Student: The target is a CpXC domain-containing protein from Thermococcus sp. 21S7: MSSSFVECKILSIKVPVKCLKCGNTFEVDAWIADEQTTEIKDMGPEVQRIIEYDGECPKCGNHLYFEIYSWEYPPGFLEEIEIDHKEGIDFT

The starting minibinder is: SIEEERAILIIMRHYAKQMLAQPNLSPARRAFYRSNAEMYEEELREIANGQGAAVLALMARRRARRRQRQ

Predicted structure:
Amino acid sequence: MSSSFVECKILSIKVPVKCLKCGNTFEVDAWIADEQTTEIKDMGPEVQRIIEYDGECPKCGNHLYFEIYSWEYPPGFLEEIEIDHKEGIDFT
Amino acid sequence: SIEEERAILIIMRHYAKQMLAQPNLSPARRAFYRSNAEMYEEELREIANGQGAAVLALMARRRARRRQRQ
């Protein structure tokens, strides 16, 4: 067993959001749509993830969407997130 | 903008806390995710307490460091 990272345990993360149409705040289940090792360095791999949500506000039905990139390096250290795109939503 | 960076910290804190909840996390990874969650929460408090400029500078530095790693 030469690989040291465990990648299949989490398929989604909960993200706190606010619907911009009605102001309702709640958590959504955003899924990890992609996961790539972008580089392998002294302390292990740098992992990039794409985290997406596409759904509707449970109170008003407004369309909600976001796409987020995250970078983890060394393993266990979430160094950066970039909000690539969002519609109808803000983060609380 | 401070509002955008605040949103990023909120997401990072929730992400770290959810990763921390994994059942078979190595002690080293658990310690990292716990430390990350505490760091992001403190940075959010600093923004709320008017120290946002220092937090923005720190976040920009972390972002620049990642880009240099290629």
């Amino acid at each position: 067993m030469s690989s040291s990272f465990v990648e299949c345990k989490i398929l989604s993360i909960k993200v706190p959001v606010k619907c911009l149409k009605c102001g309702n705040t709640f958590e959504v289940d955003a899924w990890i749509a992609d996961e790539q090792t972008t580089e392998i360095k002294d302390m292990g791999p740098e992992v990039q993830r794409i985290i997406e949500y596409d759904g509707e506000c449970p109170k008003c039905g407004n369309h909600l969407y976001f796409e987020i990139y995250s970078w983890e390096y060394p393993p266990g250290f979430l160094e950066e997130i970039e909000i690539d795109h969002k519609e109808g939503i803000d983060f609380t | 903008s401070i509002e955008e960076e605040r949103a990023i910290l909120i997401i990072m804190r929730h992400y770290a806390k959810q990763m921390l909840a994994q059942p078979n996390l190595s002690p080293a990874r658990r310690a990292f995710y716990r430390s990350n969650a505490e760091m992001y929460e403190e940075e959010l408090r600093e923004i709320a307490n008017g120290q946002g400029a220092a937090v923005l500078a720190l976040m920009a530095r972390r972002r620049a460091r990642r880009r240099q790693r290629q």

Tutor: All the structures and binding changes here come from computer predictions, with nothing measured in the lab.

Student: What does R63Y do?

Tutor: Predicted affinity rises sharply, and this mutant becomes the template. In the binder's third helix, Arg63 forms a salt bridge with target Glu80, whereas Tyr63 simply rests against that residue. The binder also resettles, bringing its Ile10 against target Phe91 and its Arg29 into a hydrogen bond with the target's Gly76 backbone. The ring may favor a better overall fit, outweighing the lost charge pair.

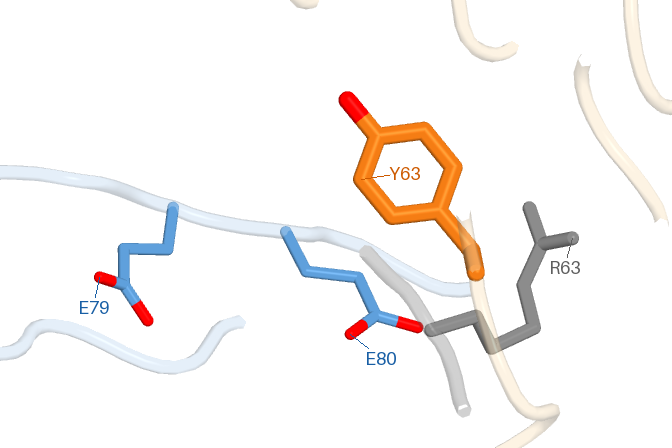
R63Y near target Glu79 and Glu80, with the old side chain gray, the new one orange and target residues blue. Dashes in these pictures mark polar contacts in a single prediction; the discussion ignores those that don't recur across predictions.

Student: How about Y15H, in the first helix?

Tutor: It ranks far worse, so the template stands. Tyr15 lies against target Ile13 and Leu78, while the smaller, more polar histidine keeps only Leu78. The binder moves too, and its Arg29 loses its hold on target Gly76 and Phe77, so the damage may extend beyond position 15.

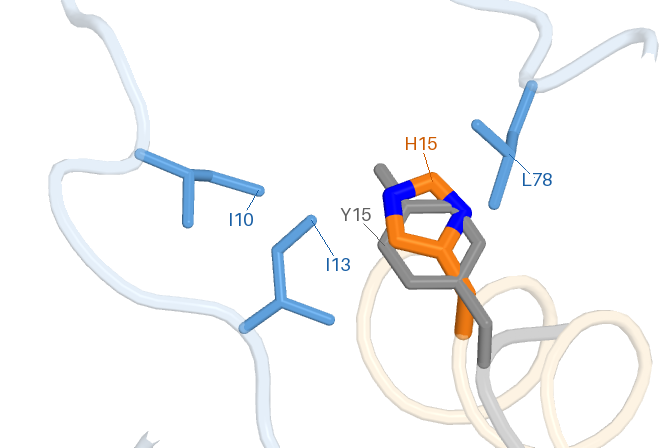
Y15H with target Ile10, Ile13 and Leu78.

Student: And R6L, in the same helix?

Tutor: Computed binding drops steeply, and the leucine is not kept. Arg6 only grazes target Phe91, yet the mutant cannot be placed on the target with any confidence. That faint original contact doesn't explain so large an effect.

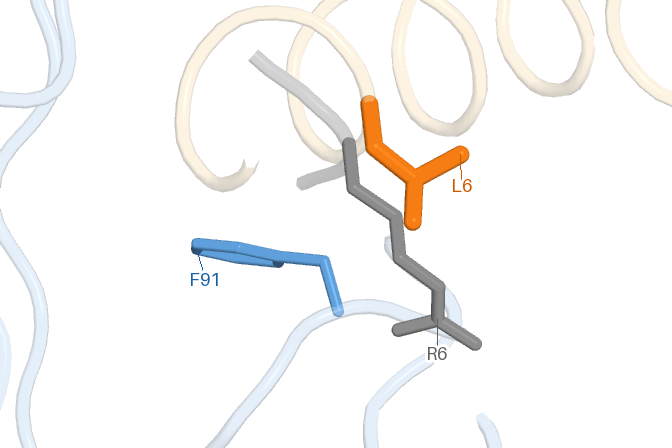
R6L beside target Phe91.

Student: What happens with R29Q?

Tutor: The modelled interaction gets stronger, and Gln29 joins the template. Like the arginine, this second-helix glutamine hydrogen-bonds to the backbone of target Gly76 and leans on Phe77. The binder's Ala28 now reaches Phe77 as well. A shorter, neutral side chain may let the helix sit more snugly while preserving the bond.

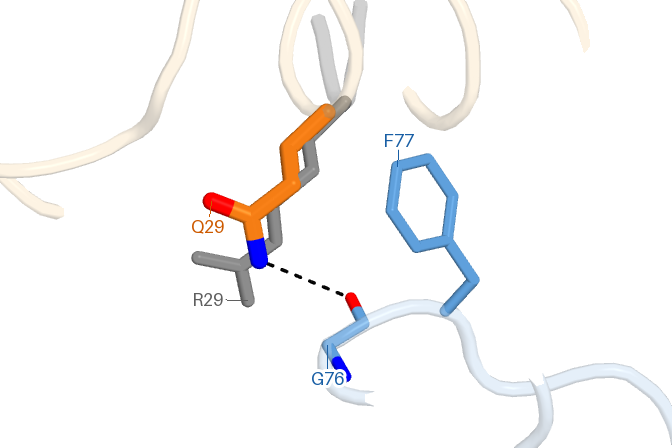
R29Q with target Gly76 and Phe77.

Student: What about F32K, a turn further along?

Tutor: That mutant is predicted to bind more weakly, so Phe32 stays. Its ring covers target Phe77 and Leu78, but lysine reaches only Phe77. A flexible, charged chain is probably a poor cover for two hydrophobic neighbors.

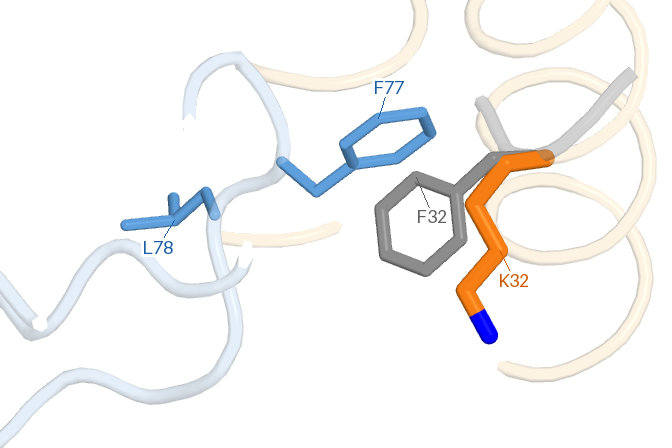
F32K against target Phe77 and Leu78.

Student: Does I10V change anything?

Tutor: Predicted affinity is about the same, and the template keeps Ile10. Either side chain sits against target Thr92 from the binder's first helix, so the extra carbon of isoleucine seems to matter little.

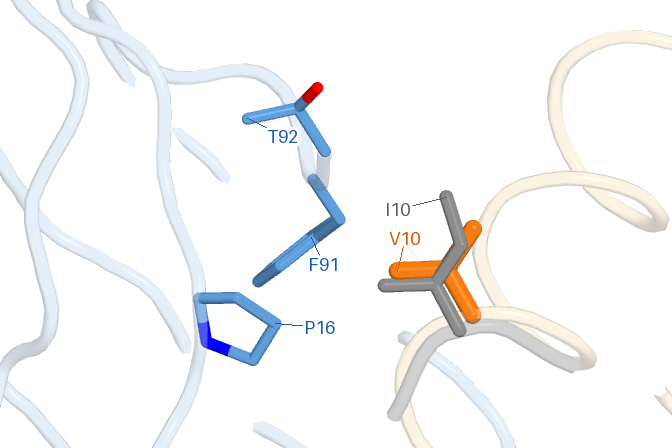
I10V near target Pro16, Phe91 and Thr92.

Student: How does Y33F fare?

Tutor: The modelled interaction gets much weaker, and the substitution is dropped. From the second helix, Tyr33 hydrogen-bonds to the backbone of target Gly76 and Leu78. Phenylalanine lacks the hydroxyl, makes neither bond and merely brushes that stretch. The hydroxyl thus looks like an anchor that the ring alone cannot replace.

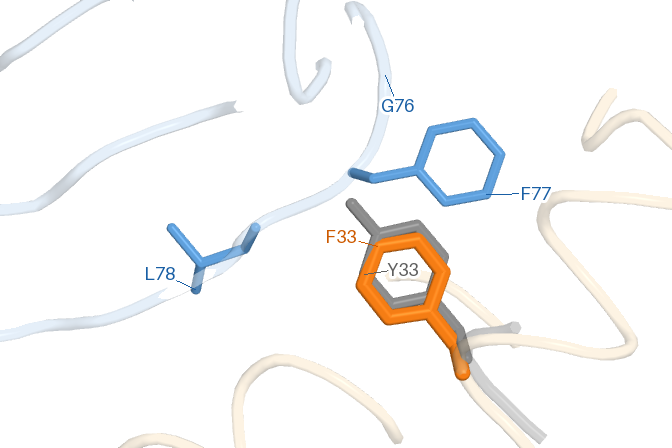
Y33F with target Gly76, Phe77 and Leu78.

Student: What about Q70N, at the binder's C-terminus?

Tutor: It ranks about level with the template and is not adopted. Gln70 has no lasting contact with the target, and the shorter asparagine only skims target Glu82. A few contacts appear elsewhere, without a clear benefit.

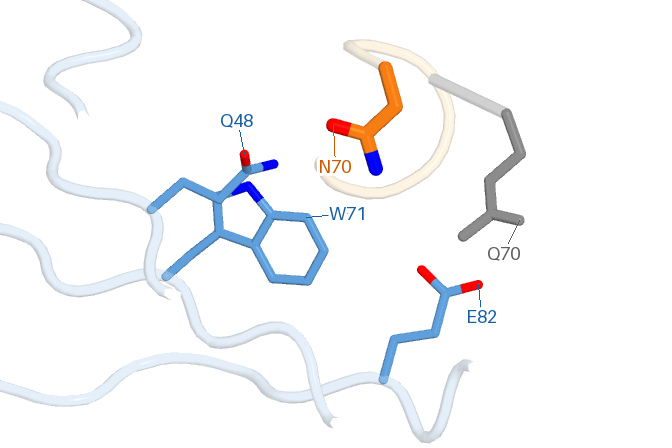
Q70N near target Gln48, Trp71 and Glu82, with the old binder overlaid on the new pose.

Student: And a ring there, with Q70H?

Tutor: Computed binding hardly moves, so Gln70 remains. Histidine, like glutamine, finds no stable partner on the target.

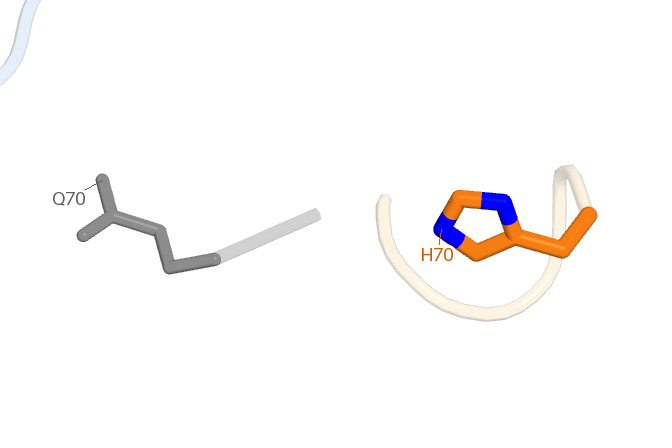
Q70H, with the old binder overlaid on the new pose and no target residue near enough to draw.

Student: What about a positive charge, with Q70R?

Tutor: Predicted affinity holds steady, and the template is unchanged. Arginine could in principle pair with one of the target's glutamates, but it forms no persistent contact. This end of the chain appears to contribute little with any of these side chains.

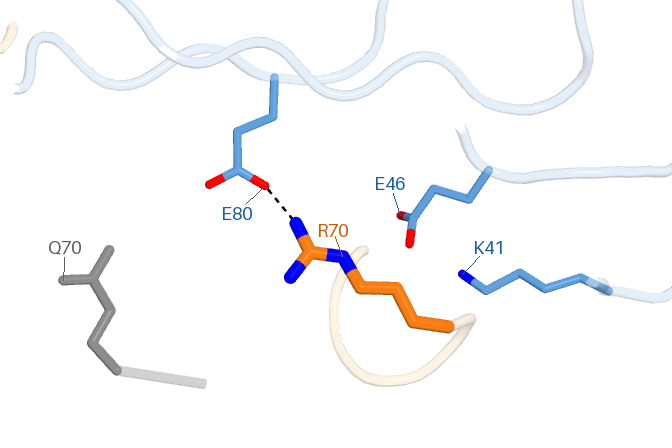
Q70R near target Lys41, Glu46 and Glu80, with the old binder overlaid on the new pose.

Student: What comes of A7E+H14N?

Tutor: This mutant is predicted to bind more tightly, and both first-helix substitutions enter the template. Ala7 simply touches target Phe91. Glu7 keeps that contact, hydrogen-bonds to the Phe91 backbone and forms a salt bridge with target Lys86, despite the like charge of Asp90 nearby. His14 lies against target Pro16 and hydrogen-bonds to Glu27, whereas Asn14 only brushes Pro16 and Thr92. The binder also shifts, and its Arg66 and Arg69 engage target Glu79. The glutamate's new bonds are a plausible cause, but the two substitutions arrive together, so neither can take the credit alone.

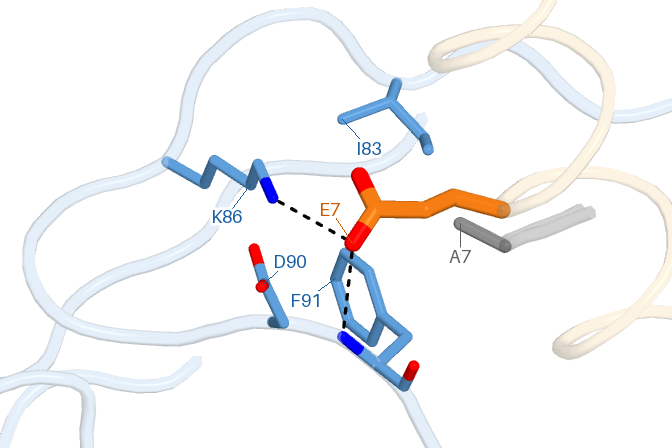
A7E with target Ile83, Lys86, Asp90 and Phe91.

Student: How does Y33K+R66Y do?

Tutor: Computed binding goes down, and neither substitution is carried forward. Lys33 keeps the hydrogen bond to the target's Gly76 backbone but loses the one to Leu78. In the third helix, Arg66 touches only target Glu79, bonding to its backbone, while Tyr66 hydrogen-bonds to Glu79 and also meets Glu46, Trp71 and Glu80. As the binder repositions, its Gln29 loses its bond to Gly76. Weaker anchoring of the second helix would fit the Y33F result, though the two effects cannot be separated.

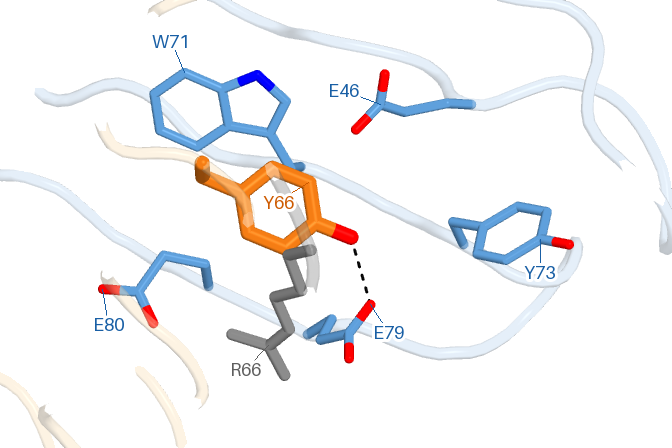
R66Y among target Glu46, Trp71, Tyr73, Glu79 and Glu80, with the old binder overlaid on the new pose.

Student: What does Y15H do on the present template?

Tutor: This time it ranks about the same, and Tyr15 is retained. The tyrosine now touches only target Leu78, which histidine also manages. The binder shifts, and its Arg65 pairs with target Glu79 in place of Arg66 and Arg69. The earlier penalty may have depended on contacts, such as the one to target Ile13, that this template already lacks.

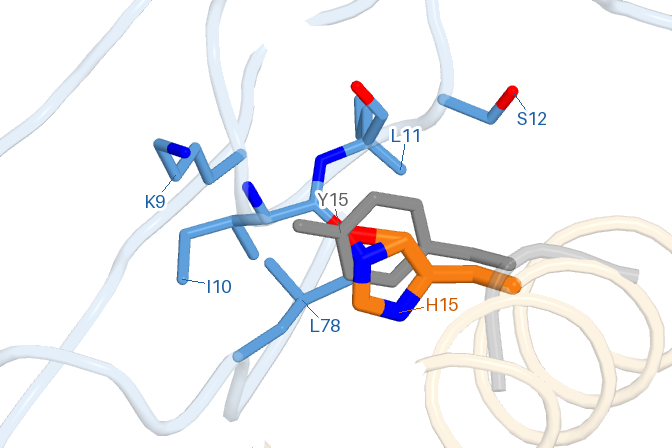
Y15H near target Lys9, Ile10, Leu11, Ser12 and Leu78.

Student: And E7M?

Tutor: Predicted affinity falls a long way, so Glu7 stays. Methionine still touches target Phe91, but loses both the hydrogen bond to its backbone and the salt bridge to Lys86. The binder moves, and its Gln18 lets go of the target's Lys14 backbone. This suggests that the glutamate's polar bonds matter here and that hydrophobic contact cannot stand in for them.

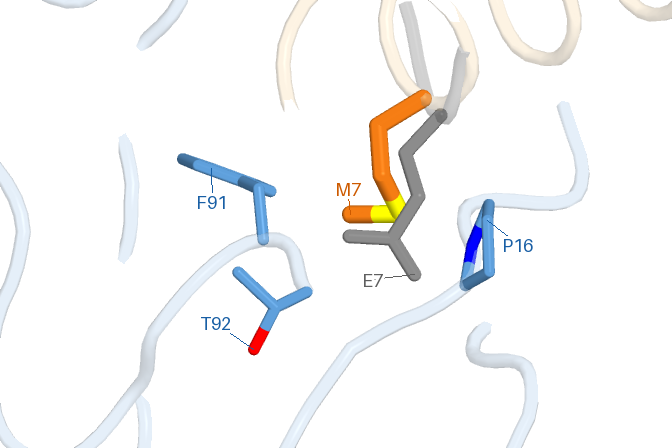
E7M near target Pro16, Phe91 and Thr92, with the old binder overlaid on the new pose.

Student: What about R65A, in the third helix?

Tutor: It ranks better, and Ala65 goes into the template. Neither arginine nor alanine holds a consistent contact with the target, although the binder's Met12 and Phe32 now both reach target Glu79. Any benefit seems indirect, perhaps because alanine favors a helix and relieves charge crowding in this arginine-rich stretch.

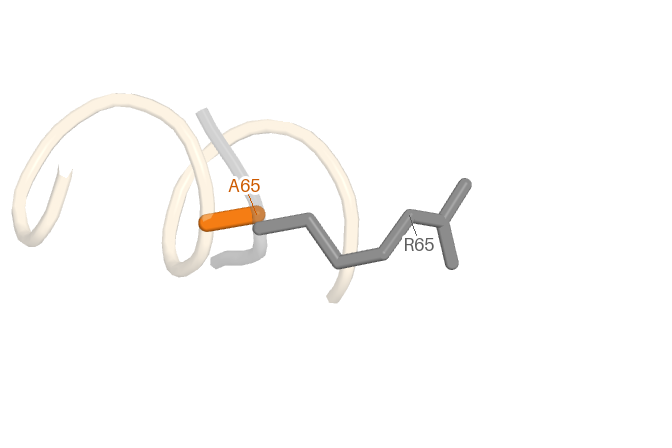
R65A, with no target residue near enough to draw.

Student: What if Y63R puts the original arginine back?

Tutor: The mutant is predicted to bind much more weakly, and the template keeps Tyr63. The salt bridge to target Glu80 returns, but the binder's Met12 loses target Glu79, its Ala28 loses Phe77, and its Gln29 loses the bond to Gly76. As with R63Y, tyrosine appears to support the wider interface better than a local charge pair does.

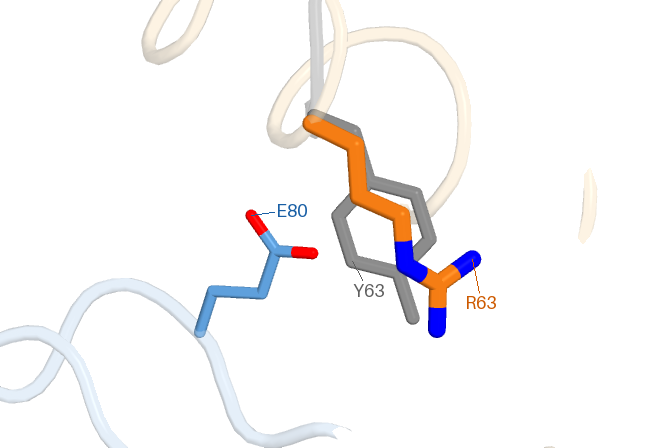
Y63R beside target Glu80.

Student: How about Y15H+I47V?

Tutor: The modelled interaction is essentially unchanged, and neither substitution is taken up. His15 preserves the tyrosine's contact with target Leu78, while position 47, in the second helix, stays clear of the target as either isoleucine or valine. The binder's Phe32 slips off target Glu79 at no evident cost.

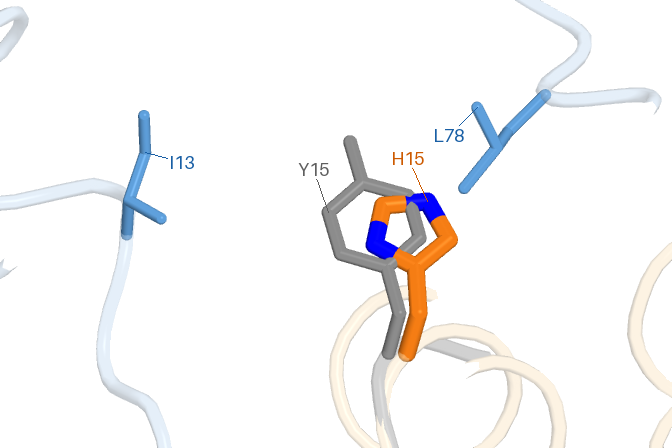
Y15H with target Ile13 and Leu78.

Student: And A28G?

Tutor: Computed binding stays about where it is, so Ala28 remains. Its methyl group rests on target Phe77, which glycine scarcely reaches, and the binder's Asn14 picks up a contact with target Pro16. The methyl contact looks dispensable.

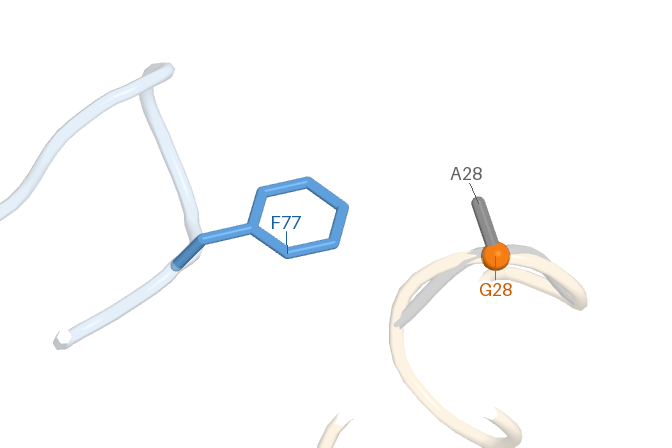
A28G beside target Phe77.

Student: Which design comes out best overall?

Tutor: The template carrying A7E+H14N+R29Q+R63Y+R65A, which ranks far better than the starting design and has a confidently predicted interface. Its sequence is: SIEEEREILIIMRNYAKQMLAQPNLSPAQRAFYRSNAEMYEEELREIANGQGAAVLALMARRYAARRQRQ

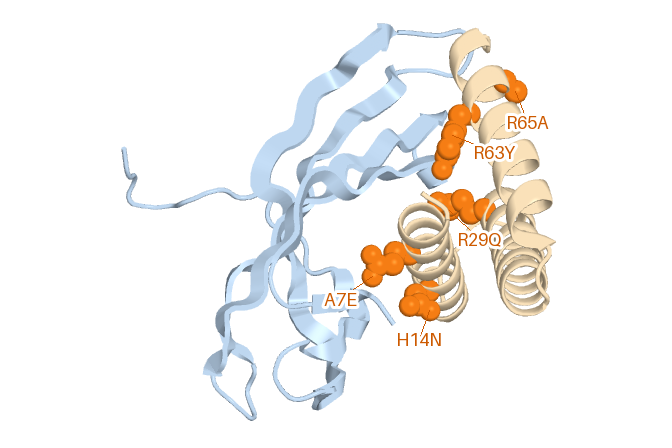
The final complex, with the target pale blue, the binder pale orange and the side chains that differ from the start as orange spheres.

Student: So what does this target want from a binder?

Tutor: The predictions favor hydrophobic cover for its strands, pinned by well-placed polar bonds. In the first helix, binder Ile8, Ile10, Ile11 and Met12 together cover target Leu78, Ile81, Ile83 and Phe91, though of these only position 10 is varied, and it tolerates valine. Position 7 favors glutamate, which reaches target Lys86 and the Phe91 backbone. Binder Gln18 adds a bond to the target's Lys14 backbone.

In the second helix, the predictions favor glutamine at 29 and tyrosine at 33 for hydrogen bonds to the target backbone at Gly76 and, for the tyrosine, Leu78. Phenylalanine at 32 covers target Phe77 and Leu78. Toward the binder's C-terminus, they favor tyrosine at 63 against target Glu80 and alanine at 65, with Arg66 and Arg69 meeting target Glu79.

They argue against removing the hydroxyl at 33, and against lysine at 32, methionine at 7, leucine at 6 or arginine at 63, even though that arginine makes a salt bridge. Positions 28 and 70 tolerate the substitutions tried, while histidine at 15 is costly or neutral depending on the rest of the design.